# Nanobody variants against a gliding motility-associated protein

The target is the gliding motility-associated C-terminal domain-containing protein from Flavobacteriaceae.

Target sequence: MMDYPKYFTPNNDGYNDTWNIWSLKNQPESKIYIFDRFGKLIKQLSPAGEGWDGTFNGKPLPSTDYWFKAEYLDPKTGLNKEVNGHFSLKR

Starting nanobody, numbered sequentially like the target: EVQLVESGGGLVQPGGSLTLSCAASGFTISDYPMAWYRQAPGKKRELVAYILGDGSTLYMKSVKGRFTISRDNAKNSVYLQMNSLRAEDTAVYYCAAINGEEERYYWGQGTLVTVSS

In silico complex, binder last:
């Protein structure tokens, strides 16, 4: 099971201010898509990037659950693998 | 200039089928997630389906199994095959291209689908 943060706290205290699938940082070509509860695609990330700060076009999004889809290369099998999950934005 | 032009809408009876097309210009569709949204009168615009850059697809629950999103990169076009149409599928259907890194949506003008007995 791929490890990913179950929540983050974008309050600018220097801790958990962004969300990413940091365990995939060695696969910068992997794409991570973040969706709101209505299915809107909010953000596309690289695992090597800075992550999502909980905003859309500079505006803070609500403290609630968000969903993601990521595709990455499984190093054990050499095959593409897909993971879906959800996490919480807590302000 | 980024443009998306939808076509293929029309009047169809329940149980019928339509194919919507979305021709893109000013960018290469294979670089971006593409989506179909719809908006019924008096309702908010809602997602129908995505096709992501890697070719994978996502569907809203009410259309899964009936609708198929696809793309043809050579024609720079996205399609929505709609089967087993129902009255509640009546809406204006919009094509969208998403630059998720810039948090930006590009929209077409919409094409009307009316499902009526």
């Amino acid at each position: 099971m791929m490890d990913y943060p179950k929540y983050f706290t974008p309050n600018n205290d220097g801790y958990n201010d962004t969300w990413n699938i940091w365990s995939l940082k060695n696969q910068p070509e992997s794409k991570i898509y973040i969706f709101d509860r209505f299915g809107k695609l909010i953000k596309q990330l690289s695992p090597a990037g800075e992550g999502w700060d909980g905003t859309f076009n500079g505006k803070p999004l609500p403290s609630t659950d968000y969903w993601f889809k990521a595709e990455y290369l499984d190093p054990k099998t050499g095959l593409n693998k897909e993971v879906n999950g959800h996490f919480s934005l807590k302000r | 200039e980024v443009q998306l032009v939808e076509s293929g809408g029309g009047l169809v009876q329940p149980g019928g089928s339509l194919t919507l097309s979305c021709a893109a210009s000013g960018f290469t569709i294979s670089d971006y997630p593409m989506a179909w949204y719809r908006q019924a009168p008096g309702k908010k615009r809602e997602l129908v389906a995505y096709i992501l850059g890697d070719g994978s697809t996502l569907y809203m629950k009410s259309v899964k199994g009936r609708f198929t999103i696809s793309r043809d990169n050579a024609k720079n076009s996205v399609y929505l095959q709609m089967n087993s149409l129902r009255a509640e599928d009546t809406a204006v259907y919009y094509c969208a291209a998403i630059n998720g890194e810039e948090e930006r949506y590009y929209w077409g003008q919409g094409t009307l689908v009316t499902v009526s007995s």

All structures and outcomes here are computed rather than measured, with each verdict on binding drawn from how a predicted interface scores.

## The CDR3 contacts

The first candidate, E103->Y in the binder's CDR3, scores far below the starting design. E103 forms a salt bridge with target K43, rests against K43 and F56, and hydrogen bonds with N57. The tyrosine variant cannot be placed reliably on the target, perhaps because it loses the charge pairing. The start remains the template, the best design so far, on which the next swap is made.

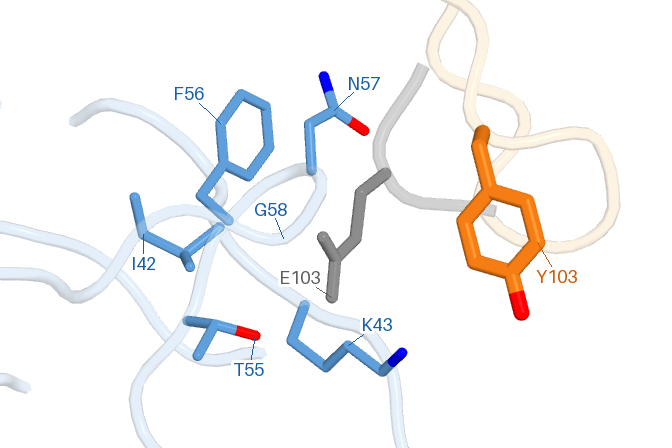
E103->Y is overlaid on the earlier pose near target K43, F56 and N57, with the old side chain gray, the new one orange and target residues blue. In every panel, a dashed line is a polar contact in that particular model; only those that persist from model to model count as bonds in the text.

With G100->V in CDR3, predicted binding is stronger. The glycine's backbone hydrogen bond to target Q44 gives way to valine packing against the same residue, and the added surface plausibly explains the gain. Elsewhere, binder D54 gains a salt bridge to target K69 and stops packing against E71, while binder P33 and E101 lose contacts with target Y33 and K43, respectively. V100 joins the template.

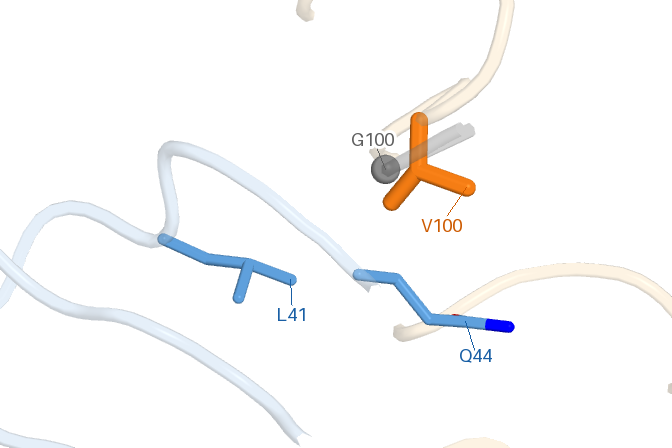
G100->V is shown beside target L41 and Q44.

## CDR2 and the neighboring loops

The CDR2 pair L52->F + G53->P comes out ahead in the prediction. F52 keeps the leucine's contacts with target Y33 and K69 and also reaches F35. P53 gives up a backbone hydrogen bond to target Y33 and only grazes K31 and Y33. Binder V100 now meets target L41, and the D54 salt bridge disappears. A better aromatic fit and a stiffer loop could each help, but this candidate cannot separate them. Both swaps are kept.

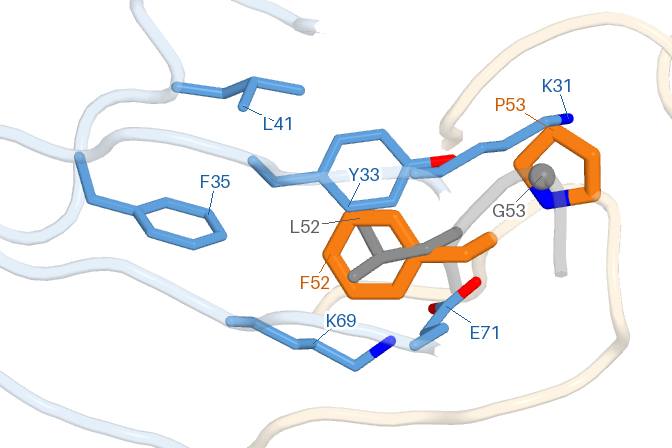
L52->F + G53->P is shown with target K31, Y33, F35 and K69.

E101->D + Y105->D, both in CDR3, underperforms heavily in silico and yields no dependable binding pose. E101 has no stable contact in the template, whereas Y105 lies against target K40 and hydrogen bonds to the backbone of L41. Losing the tyrosine is the likelier cause, although neither swap is tested alone.

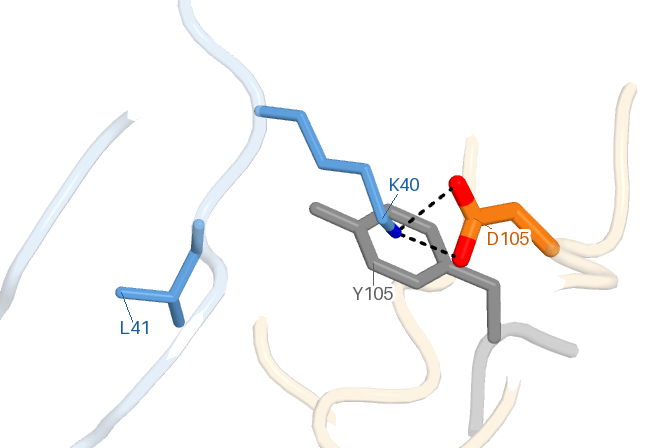
Y105->D is shown next to target K40 and L41.

F52->S in CDR2 is predicted to be strongly deleterious. The phenylalanine spans target Y33, F35 and K69, and with serine the complex becomes uncertain. A small polar side chain probably leaves this aromatic patch uncovered.

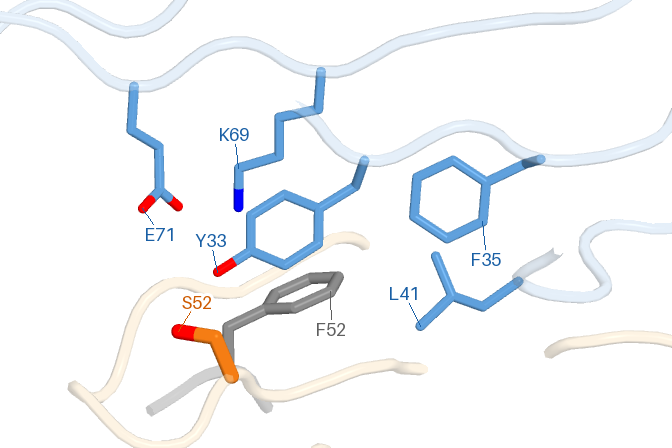
F52->S is shown facing target Y33, F35 and K69.

D31->T in CDR1 scores about level with the template and is not adopted. Neither side chain holds a steady contact with the target, which may be why removing the charge matters so little.

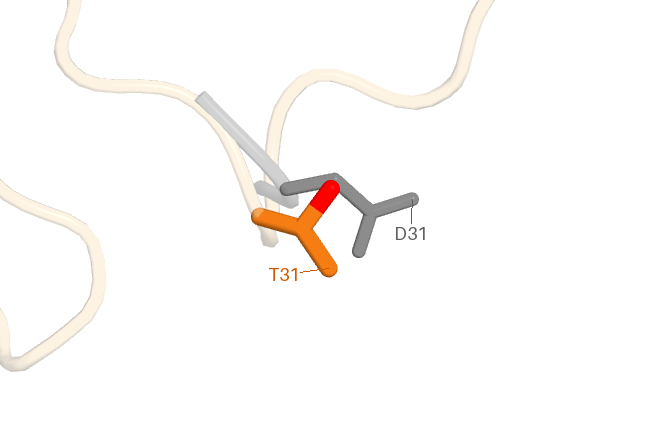
D31->T is shown with no target residue close enough to draw.

## Positions 103 and 105, alongside CDR2

Predicted binding is much weaker for F52->E + E103->A, which has no convincing placement. One swap puts a charge against target Y33 and F35, and the other removes the carboxylate that pairs with target K43. Either could be costly, and their shares cannot be told apart.

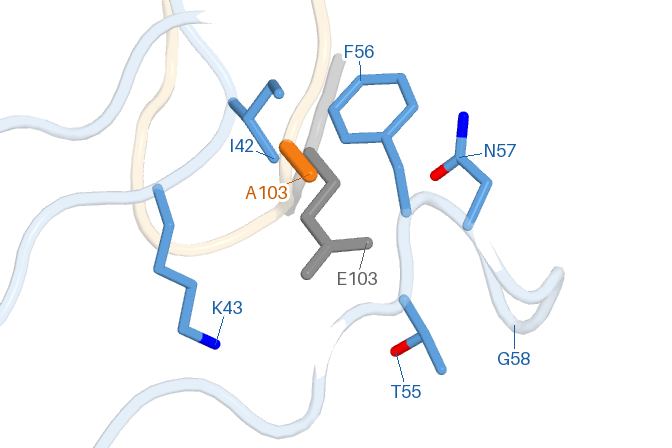
E103->A is overlaid on the earlier pose near target K43, F56 and N57.

E103->Y returns, now on the template carrying F52, P53 and V100, and comes out behind in the prediction. The drop is less severe than before, and the new contacts can be read. Tyrosine still leans on target F56 and N57, and binder V100 gains contact with target K43, but the salt bridge and the hydrogen bonds to N57 are gone. Packing alone seems unable to replace those polar interactions.

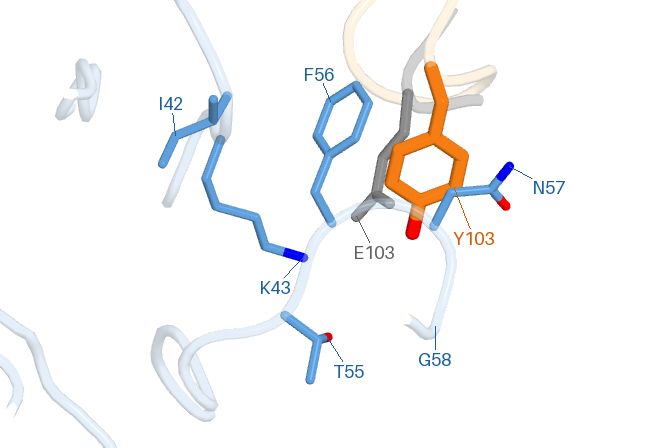
E103->Y is shown among target K43, F56 and N57.

L58->G + Y105->I, spanning CDR2 and CDR3, scores far below the template, with no trustworthy pose. Glycine removes the side chain that covers target F35 and K69. Isoleucine lacks the ring and hydroxyl of Y105, the partner of target K40 and L41. The penalty could come from either site or both.

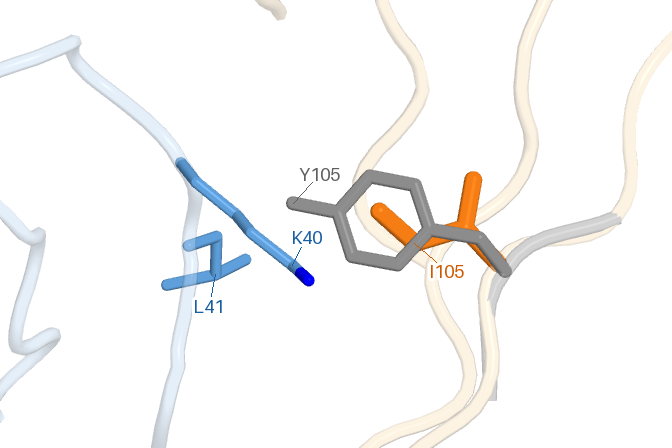
Y105->I is overlaid on the earlier pose beside target K40 and L41.

## CDR2 along the target's strands

S56->H underperforms in silico by a wide margin. Serine hydrogen bonds to target K69 and E71, while histidine merely rests against K69. A compact hydroxyl appears to suit this charged pair in a way that the bulkier ring does not.

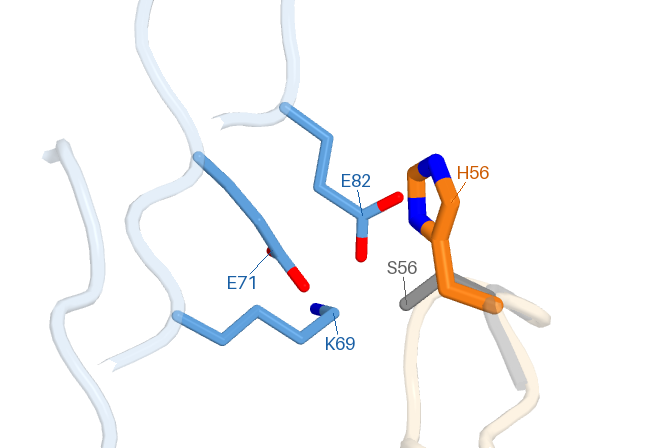
S56->H is shown with target K69, E71 and E82.

For Y50->N, predicted binding is far weaker, and the binding mode is unresolved. Y50 lies against target F35 and L41 and hydrogen bonds to the backbone of G39 and L41. Asparagine can also form hydrogen bonds, but it is probably too short to reach these partners and offers little nonpolar surface.

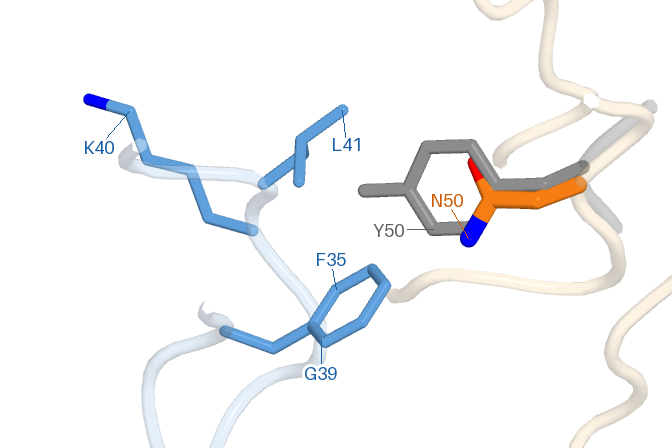
Y50->N is shown near target F35, G39 and L41.

F52->V falls far behind in the prediction and gives no reliable complex. Valine is hydrophobic, so nonpolar character alone seems insufficient here. It probably cannot stretch across target Y33, F35 and K69 as the ring does.

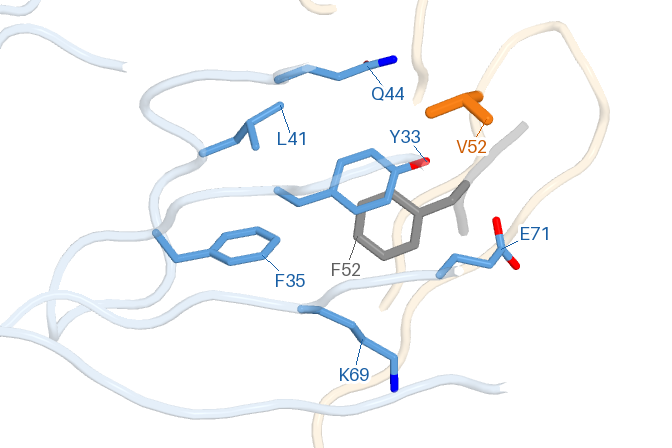
F52->V is shown opposite target Y33, F35 and K69.

## CDR3 and the CDR2 turn

R104->K in CDR3 is predicted to be neutral, and the template keeps its arginine. Although its neighbors E103 and Y105 both engage the target, position 104 makes no lasting contact with either side chain in place.

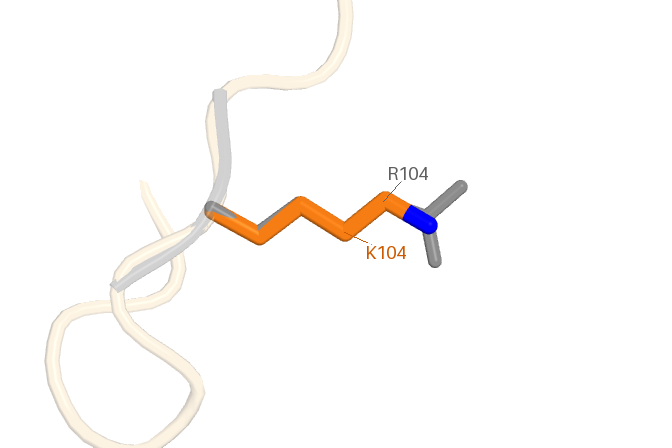
R104->K is shown without target residues, as none lies near enough.

P53->M + E103->L scores far below the template, and its placement is uncertain. P53 only brushes target K31 and Y33, though it may shape the loop. Leucine at 103 cannot form the glutamate's salt bridge with target K43. That loss fits the other results at 103, but a cost from methionine cannot be excluded.

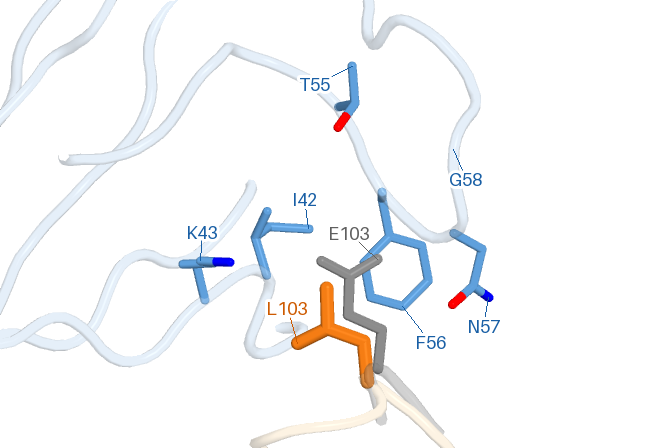
E103->L is shown beside target K43, F56 and N57.

D54->G + V100->I comes out about even in the prediction and is not carried forward. Glycine removes a negative charge close to target E71 but makes no steady contact of its own. Isoleucine keeps the valine's contacts with target L41 and Q44 and adds K43, while binder E103 loses its salt bridge to that lysine. Gains and losses may cancel.

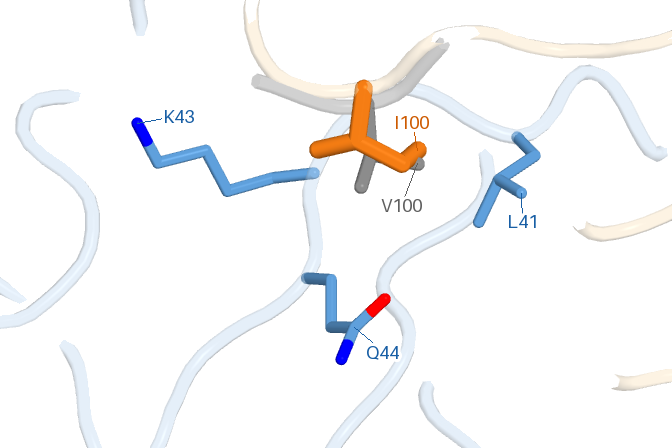
V100->I is shown with target L41, K43 and Q44.

## CDR2 positions 50 to 54

Y50->R is predicted to be highly deleterious, leaving no well-defined pose. Arginine has the length that asparagine lacks, but it brings a flexible, charged group to target F35 and L41. The site seems to favor tyrosine's combination of a flat ring and a hydroxyl held near the target backbone.

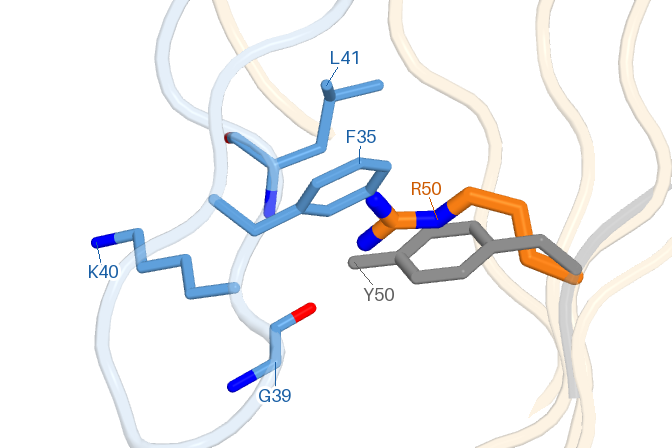
Y50->R is overlaid on the earlier pose near target F35, G39 and L41.

F52->I greatly underperforms the template in silico. No credible arrangement replaces the ring's contacts with target Y33, F35 and K69. Leucine, which is the same size as isoleucine, does support a defined pose in the starting design. Shape may therefore matter too, since isoleucine and valine both branch next to the backbone.

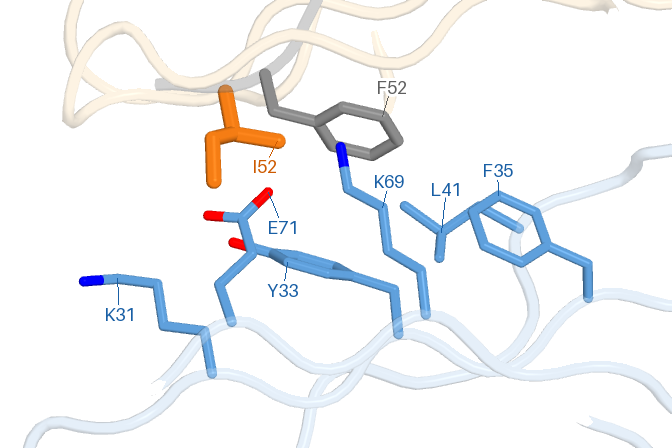
F52->I is shown against target Y33, F35 and K69.

D54->S outperforms the template in silico. Aspartate holds a negative charge near target E71, whereas serine hydrogen bonds to it, so a likely repulsion becomes an attraction. The earlier glycine also removes the charge, but it supplies no such bond and comes with another swap. S54 is kept.

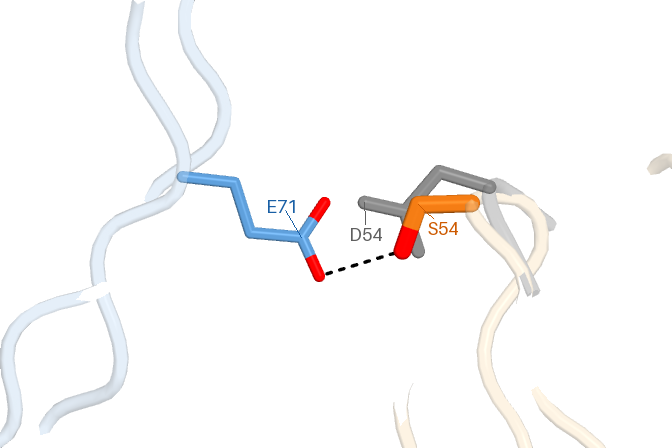
D54->S is shown next to target E71.

## The whole interface

The best design overall carries L52->F + G53->P + D54->S + G100->V. It scores far above the start, and its interface is predicted with confidence.

Final sequence: EVQLVESGGGLVQPGGSLTLSCAASGFTISDYPMAWYRQAPGKKRELVAYIFPSGSTLYMKSVKGRFTISRDNAKNSVYLQMNSLRAEDTAVYYCAAINVEEERYYWGQGTLVTVSS

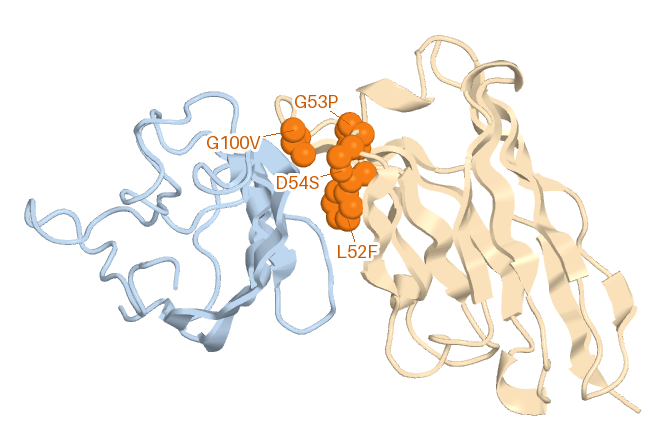
The final complex is shown with the target pale blue, the binder pale orange and the side chains that differ from the start as orange spheres.

The predictions favor a binder that covers target Y33, F35 and L41 with aromatic and nonpolar side chains. Binder position 50 suits tyrosine, which both packs and bonds to the target backbone. Position 52 suits phenylalanine, adopted together with P53, and position 100 does better with valine than with glycine. Binder L58 and Y105 extend the interface, although they are only changed in paired swaps. Binder P33, L47 and I98 also make contact but are untested.

Around that core, the predictions favor matched polar groups: small hydroxyls at binder 54 and 56 facing target E71 and K69, and glutamate at 103 for target K43 and N57. Binder positions 31 and 104 tolerate the swaps tried. The features predicted to weaken binding are a negative charge at 54, a bulky ring at 56, a small or beta-branched residue at 52, and the loss of Y50 or of the carboxylate at 103.